# Mutating an antibody Fv against a DUF982 protein from Chelativorans

The surface covered by this antibody was mostly helical. It ran from a short serine and glycine loop, past a tryptophan and several smaller side chains, to a stretch of charged residues. It belongs to a DUF982 domain-containing protein from Chelativorans.

Target sequence: MKEKRWSEKVSVQGEGDIIFDIVSVRQAAEFLILHWPEAHSGSWKHVHAQTACLDVLEGKRDAEDARRAFLEAAEEAGILSS

Starting Fv: VH: EVQLVESGGGLVQPKGSLKLSCAASGFTFSLLQMNWVRQAPGKGLEWVARIGTKARNYVTYYADSVKDRFTISRDDSQSMLYLQMNNLKTEDTAMYYCVRFDLMYWGQGTSVTVSS VL: DIQMTQSPASLSASVGETVTITCRASGNNKNNVAWFQQKQGKSPQLLVYNADYLMDGVPSRFSGSGSGTQYSLKINSLQPEDFGSYYCQHLSVSSATFGGGTKLEIK

In silico complex, binder last:
């Protein structure tokens, strides 16, 4: 799976208060699938971020669109780290 | 282009069984969860089941109306989604739609009629 | 599971009118509401997600609103192609629940 890097990192809090610096669509897709907080999983923003990342990896969408979708989902889930 | 094509519907007697199939193309099937949704004639939409990806250990969810009678499954190597329907009831008569996780793409549906 | 009570069940309106369809959730669903349009003989199509996010290609005369337990789909200046059935829907990790539907007919 290609990296598809985006312009600015997005830092998010994972399990055990570990901070992940997400710099690519591939990393974002993995985090959305494997590391998303269960209490906030399955919302429309979470679902949309996953499909936006998939579209980018398939060459159908710009990486910055997926970054924006990821940010919105992460904000809703309360996991953004400044 | 994303396509979802259902098949396997037909006429079946009560307490019978039927297996529905959905062929997916135009996206990376293995990376997305999938749903079945049904619509009885002249009625509204009813969600039936969802199956997760390999990364989520293929976790499944069912509507109460079909729990323990229906089994959702997938074959990622062939990009296929399935619905095994057992102990069918007349209330299961409906058009069955294969639906992508984001509910944005729907198949054309396959018709199931459960009648004596 | 959250149940969705949709109203009205049917609605008659003329081209150019504005209509509002409502959906009440049995509990706070955190704006996890979507709206679908289904034309006769066709599969449903997603119009609005997350209560008020309009899908690309959907005319701006459609808008969603609401929070908590009350959600609405508004269609301004009805066009002939807008007649059909509309469904609200709640999405969660473990389920997807549809409202009973609203049949929008031409007066």
């Amino acid at each position: 799976m290609k990296e598809k890097r985006w312009s600015e990192k997005v830092s998010v809090q994972g399990e055990g208060d570990i901070i992940f610096d997400i710099v690519s669509v591939r990393q974002a897709a993995e985090f959305l699938i494997l590391h998303w907080p269960e209490a906030h999983s399955g919302s429309w923003k979470h679902v949309h971020a996953q499909t936006a990342c998939l579209d980018v990896l398939e060459g159908k969408r710009d990486a910055e669109d997926a970054r924006r979708a990821f940010l919105e989902a992460a904000e809703e889930a309360g996991i953004l780290s400044s | 282009e994303v396509q979802l094509v259902e098949s396997g519907g037909g006429l079946v007697q009560p307490k019978g069984s039927l297996k529905l199939s959905c062929a997916a193309s135009g996206f990376t099937f293995s990376l997305l969860q999938m749903n079945w949704v049904r619509q009885a004639p002249g009625k509204g939409l009813e969600w039936v089941a969802r199956i997760g990806t390999k990364a989520r250990n293929y976790v499944t969810y069912y509507a109460d109306s079909v729990k323990d009678r229906f089994t959702i499954s997938r074959d990622d190597s062939q990009s296929m989604l399935y619905l095994q329907m057992n102990n069918l009831k007349t209330e299961d008569t409906a058009m069955y739609y294969c639906v992508r996780f984001d509910l944005m793409y729907w198949g054309q549906g396959t018709s199931v009629t459960v009648s004596s | 599971d959250i149940q969705m009570t949709q109203s009205p069940a049917s609605l008659s309106a003329s081209v150019g009118e504005t209509v509002t369809i409502t959906c009440r959730a049995s509990g706070n669903n955190k704006n996890n509401v979507a709206w679908f349009q289904q034309k006769q003989g066709k599969s449903p199509q997603l119009l609005v997600y997350n209560a008020d996010y309009l899908m690309d290609g959907v005319p701006s005369r459609f808008s969603g609103s609401g929070s908590g337990t009350q959600y609405s789909l508004k269609i301004n200046s009805l066009q002939p192609e807008d007649f059909g059935s509309y469904y609200c829907q709640h999405l969660s990790v473990s389920s997807a629940t549809f409202g009973g539907g609203t049949k929008l007919e031409i007066k």

Every structure and every effect on binding described here came from computation, not experiment. Numbering is sequential along each chain and follows no antibody scheme.

In the starting model, the light chain surrounded target Trp44, with help from heavy-chain Leu103. CDR-H3 also lay against target Val47, Gln50 and Thr51, while CDR-H1 reached target Leu54, Glu58 and Lys60. Each trial was built on the baseline, meaning the best design so far, and compared with it.

## Trial 1: heavy-chain Gly26Glu and light-chain Ser92Ala

In the computational screen, heavy-chain Gly26Glu with light-chain Ser92Ala was predicted to weaken binding greatly. Gly26 had made a backbone hydrogen bond to target Lys60, while Ser92 only grazed target Gly42. The variant could not be placed reliably on the target. Glycine may have allowed a backbone shape that glutamate disfavors, but either mutation could have been responsible.

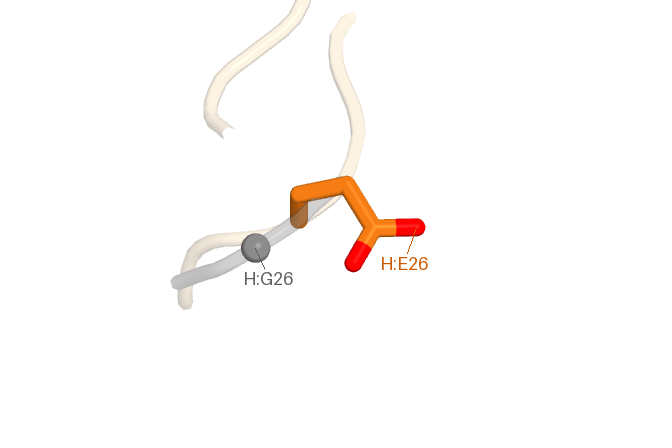
Heavy-chain Gly26Glu, with old side chains in gray and new in orange; target residues, blue in other close-ups, are too distant to appear. Each close-up shows one of several predicted models, with close polar atoms joined by dashes; only those that persist from model to model count as bonds in the text.

## Trial 2: light-chain Ala34Gly and Tyr49Thr

Carrying light-chain Ala34Gly and Tyr49Thr, the Fv was predicted to bind about as well as the baseline, which was kept. Ala34 had rested against target Trp44, which glycine hardly reached. At framework position 49, threonine kept the tyrosine's contact with Trp44 but lost target His48. This pair of smaller side chains seemed tolerable around the tryptophan.

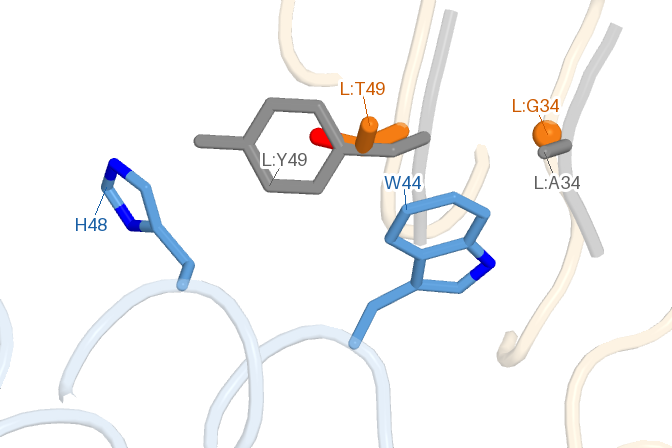
Light-chain Tyr49Thr and Ala34Gly with target Trp44 and His48.

## Trial 3: light-chain Tyr49Glu

With light-chain Tyr49Glu, modelled association was strongly disfavored relative to the baseline. The tyrosine had lain against target Trp44 and His48, and no dependable complex emerged with glutamate. Since threonine had been tolerated in trial 2, losing the ring was probably not the main problem. More likely, it was costly to bury a carboxylate beside the tryptophan.

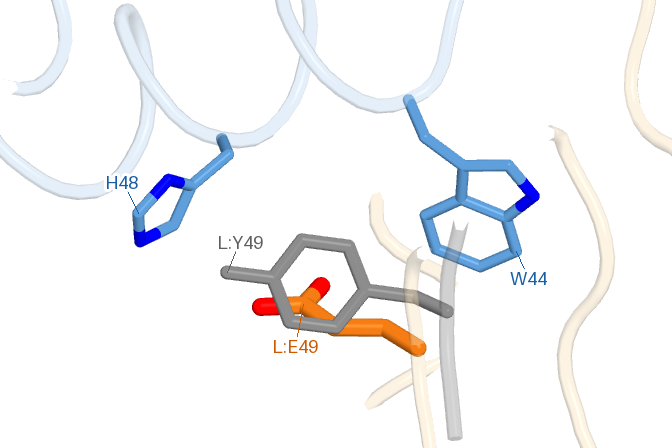
Light-chain Tyr49Glu beside target Trp44 and His48.

## Trial 4: heavy-chain Phe101Arg and Asp102Lys

Heavy-chain Phe101Arg and Asp102Lys gave what was predicted to be a far poorer binder than the baseline. In CDR-H3, Phe101 had covered target Val47 and Gln50, and Asp102 had met target Thr51. The variant's binding position was uncertain. Adjacent positive charges may have disturbed the loop, though this trial could not separate the mutations.

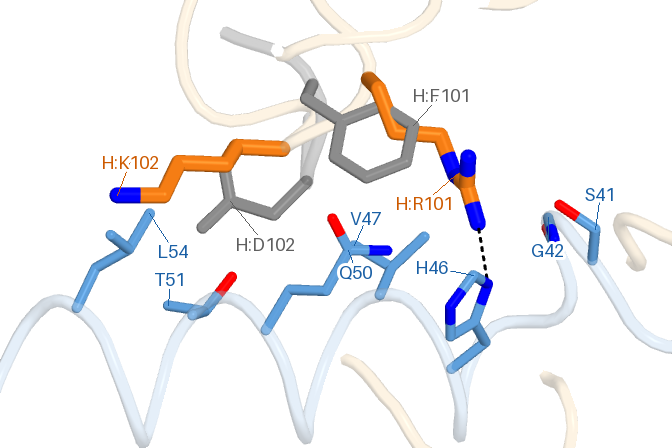
Heavy-chain Phe101Arg and Asp102Lys with target residues including Val47, Gln50 and Thr51.

## Trial 5: heavy-chain Arg100Asp and light-chain Asn31Lys

The screen predicted much weaker binding for heavy-chain Arg100Asp with light-chain Asn31Lys. Arg100 had only brushed target Thr51, as Asn31 had target Trp44, and the variant gave no trustworthy complex. Such marginal contacts did not explain the loss. One possibility is that the charge reversal altered the shape of CDR-H3.

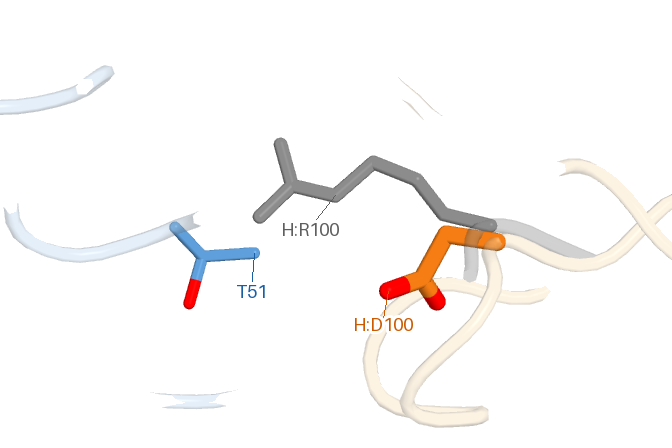
Heavy-chain Arg100Asp near target Thr51, with the variant overlaid on the earlier design's pose.

## Trial 6: light-chain Ala34Tyr and Tyr53Asn

Carrying light-chain Ala34Tyr and Tyr53Asn, the Fv was expected to bind far more weakly than the baseline. Ala34 had sat directly against target Trp44, whereas Tyr53 had skimmed target Lys45 and Glu72. The new contacts could not be established. With alanine and glycine both accommodated at position 34, crowding by tyrosine was a plausible cause, although Tyr53Asn may have contributed.

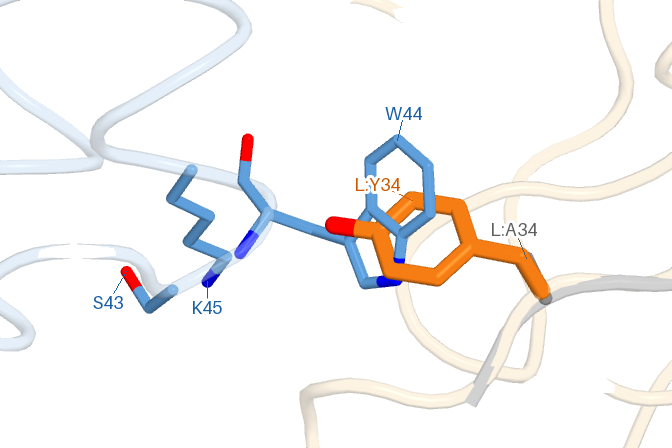
Light-chain Ala34Tyr superimposed on the earlier design's pose, with target Ser43, Trp44 and Lys45.

## Trial 7: heavy-chain Gln33Lys and Phe101Leu

For the Fv with heavy-chain Gln33Lys and Phe101Leu, computed association was disfavored relative to the baseline. Gln33 had made no consistent target contact, while Phe101 had leaned on target Val47 and Gln50. The model did not settle on a bound arrangement. Leucine may have covered that patch less well, or lysine may have disturbed the neighboring loops.

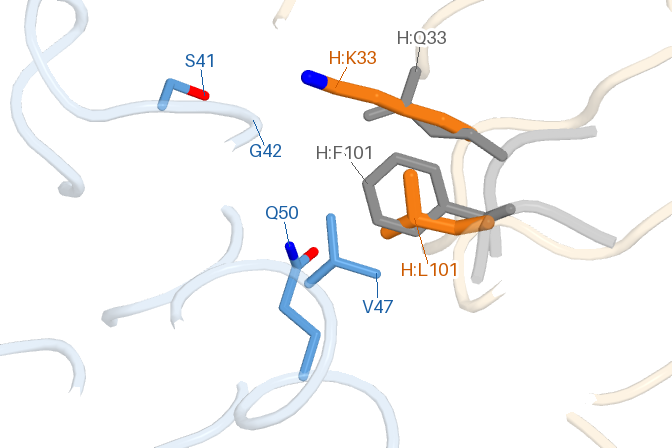
Heavy-chain Phe101Leu and Gln33Lys with target Ser41, Gly42, Val47 and Gln50.

## Trial 8: light-chain Met55Leu and Val93Gln

Light-chain Met55Leu and Val93Gln made a better predicted binder than the baseline, and both were carried forward. Neither residue at position 55 engaged the target consistently. In CDR-L3, glutamine lay against target Ser41, as valine had. An amide may suit this polar loop better, but the unchanged contacts left the gain unexplained and its source open.

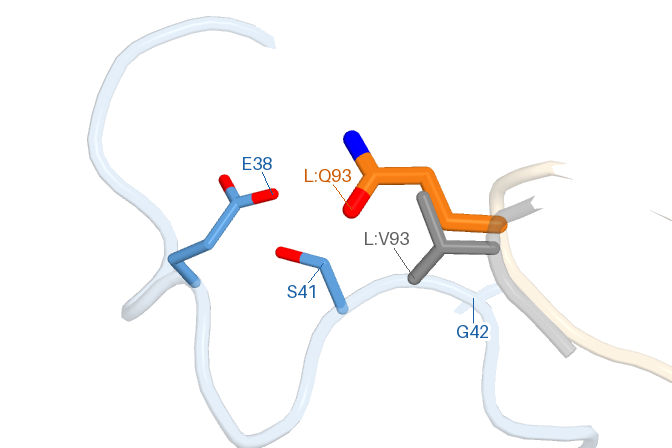
Light-chain Val93Gln with target Glu38, Ser41 and Gly42.

## Trial 9: light-chain Gln89Val and Leu91Phe

In the screen, light-chain Gln89Val with Leu91Phe was predicted to weaken binding. Valine lost the glutamine's faint contact with target Trp44, while phenylalanine still met target Trp44 and Val47. Elsewhere, heavy-chain Arg56 gained a salt bridge to target Glu38, and light-chain Tyr53 lost a hydrogen bond to target Glu72. These remote changes suggested that the Fv had shifted, perhaps to fit the larger ring.

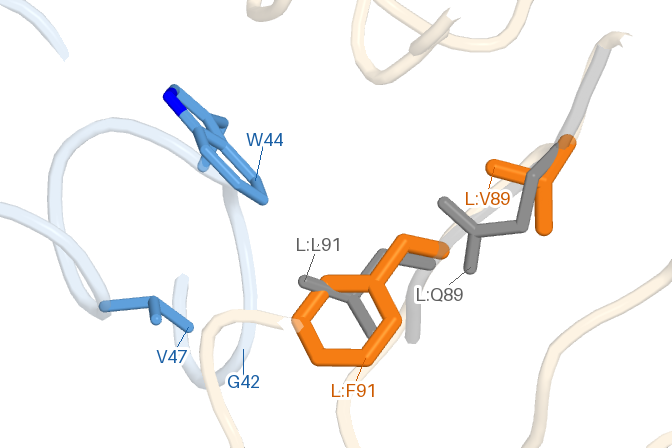
Light-chain Leu91Phe and Gln89Val with target Gly42, Trp44 and Val47.

## Trial 10: heavy-chain Leu31Met and light-chain Asn32Tyr

With heavy-chain Leu31Met and light-chain Asn32Tyr, the Fv was modelled as a much weaker binder than the baseline. Leu31 had touched target Leu54. Asn32 had nestled against target Ser43 and hydrogen-bonded to the Trp44 backbone. The variant had no reliable placement. Tyrosine probably could not reproduce the short amide's bond, though its effect was not isolated.

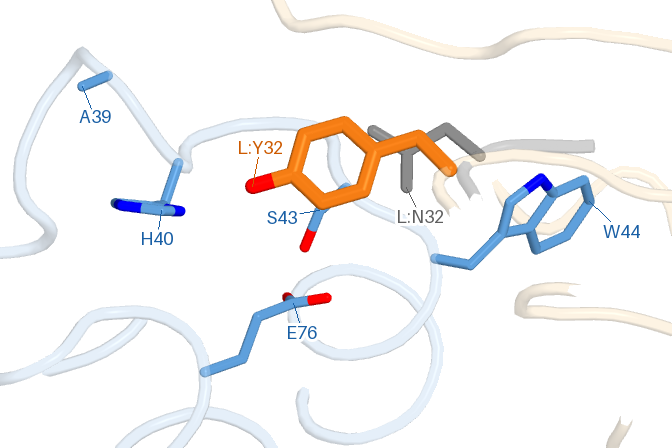
Light-chain Asn32Tyr with target residues including His40, Ser43 and Trp44.

## Trial 11: heavy-chain Leu32Arg

For the Fv carrying heavy-chain Leu32Arg, predicted association was strongly favored over the baseline, and the mutation was kept. This CDR-H1 leucine had contacted target Thr51 and Leu54. Arginine retained Leu54 and formed salt bridges with target Asp55 and Glu58. It apparently suited the site because its aliphatic stem could cover the leucine while its charged tip reached acids about a helical turn apart.

Other contacts appeared too. Heavy-chain Asp102 hydrogen-bonded to target Thr51, light-chain Tyr49 did so to target His48, and light-chain Leu46 settled against target Trp44.

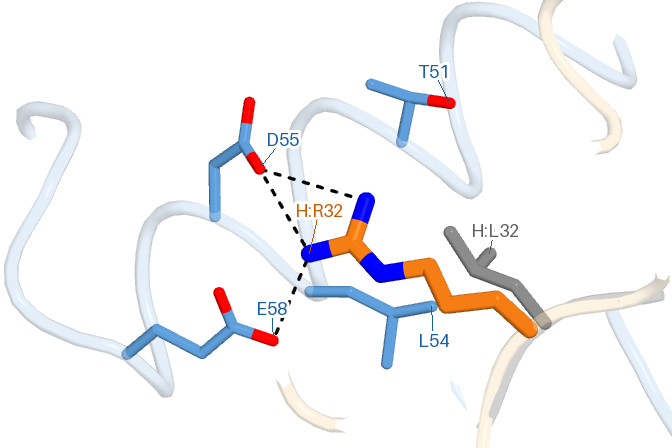
Heavy-chain Leu32Arg with target Thr51, Leu54, Asp55 and Glu58.

## Trial 12: light-chain Asn32Met and Leu91Tyr

Light-chain Asn32Met and Leu91Tyr produced a far poorer predicted binder than the baseline. Methionine stayed against target Ser43 but lost the hydrogen bond to the Trp44 backbone. Tyrosine kept target Trp44 but gave up Val47. Light-chain Leu46 also parted from Trp44, and light-chain Tyr53 from target Lys45 and Glu72. Together, the missing amide and added bulk seemed to unseat the light chain.

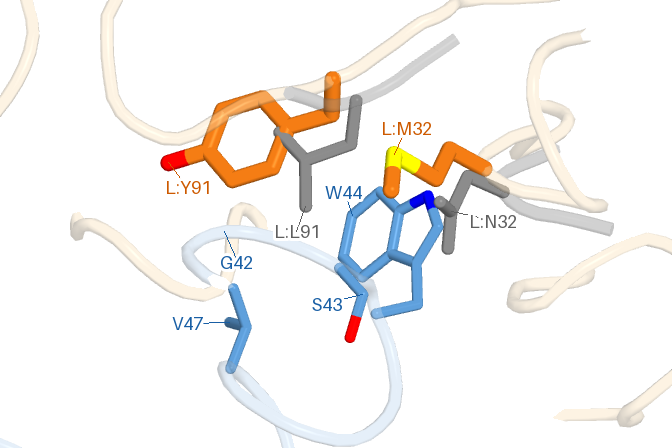
Light-chain Leu91Tyr and Asn32Met with target Gly42, Ser43, Trp44 and Val47.

## Trial 13: heavy-chain Phe101Arg and light-chain Ala96Val

The screen predicted stronger binding for heavy-chain Phe101Arg with light-chain Ala96Val, and both joined the baseline. Arginine preserved the phenylalanine's contact with target Val47. Position 96 had no lasting target contact before or after, but light-chain Gln89 now pressed against target Trp44, so the benefit may have been indirect.

Neither mutation could be credited alone. Still, the result suggested that the loss in trial 4 came from Asp102Lys, the combination or the earlier background.

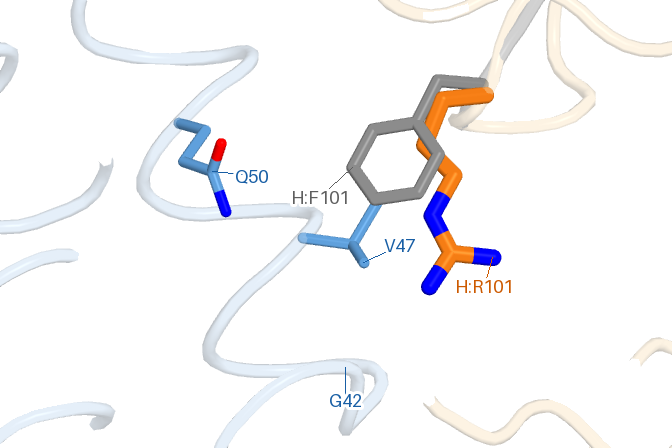
Heavy-chain Phe101Arg with target Gly42, Val47 and Gln50.

## Trial 14: light-chain Asn50Tyr and Leu91Tyr

Carrying light-chain Asn50Tyr and Leu91Tyr, the Fv was computed to bind far more weakly than the baseline. Asn50 had lain against target Trp44 and Lys45, and Leu91 against target Trp44 and Val47. No convincing complex was obtained. The added rings may have overfilled the space around the tryptophan, consistent with the earlier aromatic variants at position 91.

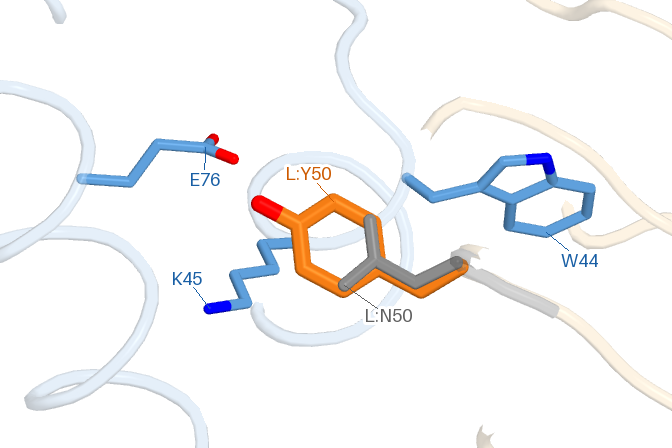
Light-chain Asn50Tyr overlaid on the earlier design's pose, with target Trp44, Lys45 and Glu76.

## Trial 15: heavy-chain Arg56Thr

With heavy-chain Arg56Thr, modelled association was on par with the baseline, and the mutation was not adopted. The CDR-H2 arginine had rested on target Ile33, which threonine scarcely reached, while heavy-chain Thr28 gained packing against target Glu58. The Ile33 contact was probably either minor or compensated.

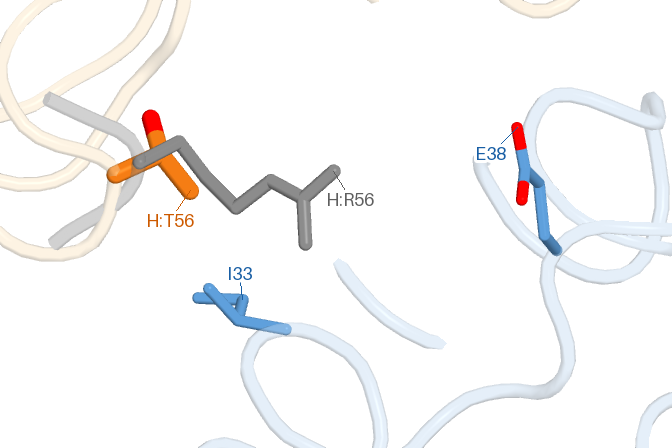
Heavy-chain Arg56Thr with target Ile33 and Glu38.

## The final design and what the target wants

The best design came from trial 13. It combined heavy-chain Leu32Arg and Phe101Arg with light-chain Met55Leu, Val93Gln and Ala96Val. Its interface was modelled with confidence, and it was predicted to bind far better than the starting Fv.

Final Fv: VH: EVQLVESGGGLVQPKGSLKLSCAASGFTFSLRQMNWVRQAPGKGLEWVARIGTKARNYVTYYADSVKDRFTISRDDSQSMLYLQMNNLKTEDTAMYYCVRRDLMYWGQGTSVTVSS VL: DIQMTQSPASLSASVGETVTITCRASGNNKNNVAWFQQKQGKSPQLLVYNADYLLDGVPSRFSGSGSGTQYSLKINSLQPEDFGSYYCQHLSQSSVTFGGGTKLEIK

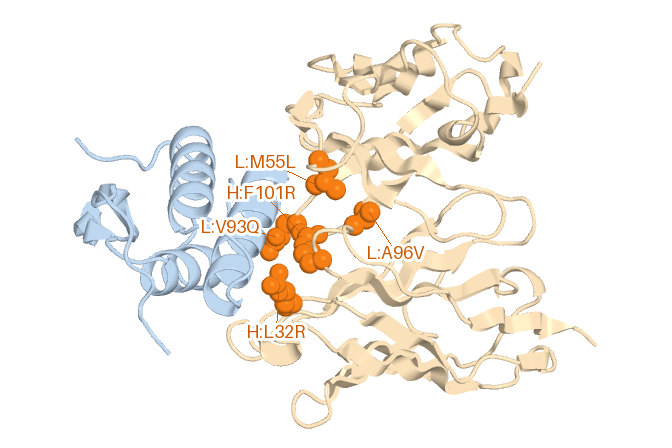
The final complex, with the target in pale blue, the Fv in pale orange and the side chains changed from the start as orange spheres.

The predictions most clearly favored arginine at heavy-chain position 32, spanning target Leu54, Asp55 and Glu58. Nearby, heavy-chain Gly26, Thr28 and Asp102 hydrogen-bonded to target Lys60, Glu58 and Thr51, respectively. At heavy-chain position 101, either phenylalanine or arginine could cover target Val47.

They also favored a close-fitting pocket for target Trp44. Its lining included a small residue at light-chain position 34, light-chain Leu46, Tyr49 and Leu91, and heavy-chain Leu103. Amides suited the edges: light-chain Asn32 and Gln89 hydrogen-bonded to Trp44, and light-chain Gln93 to the target Gly42 backbone.

The clearest thing to avoid was glutamate at light-chain position 49. The predictions also disfavored variants with new aromatic rings at light-chain positions 32, 34, 50 or 91, glutamate at heavy-chain position 26, or charge reversals at heavy-chain positions 100 or 102. Each of those came with a second mutation, so the individual warnings are less certain.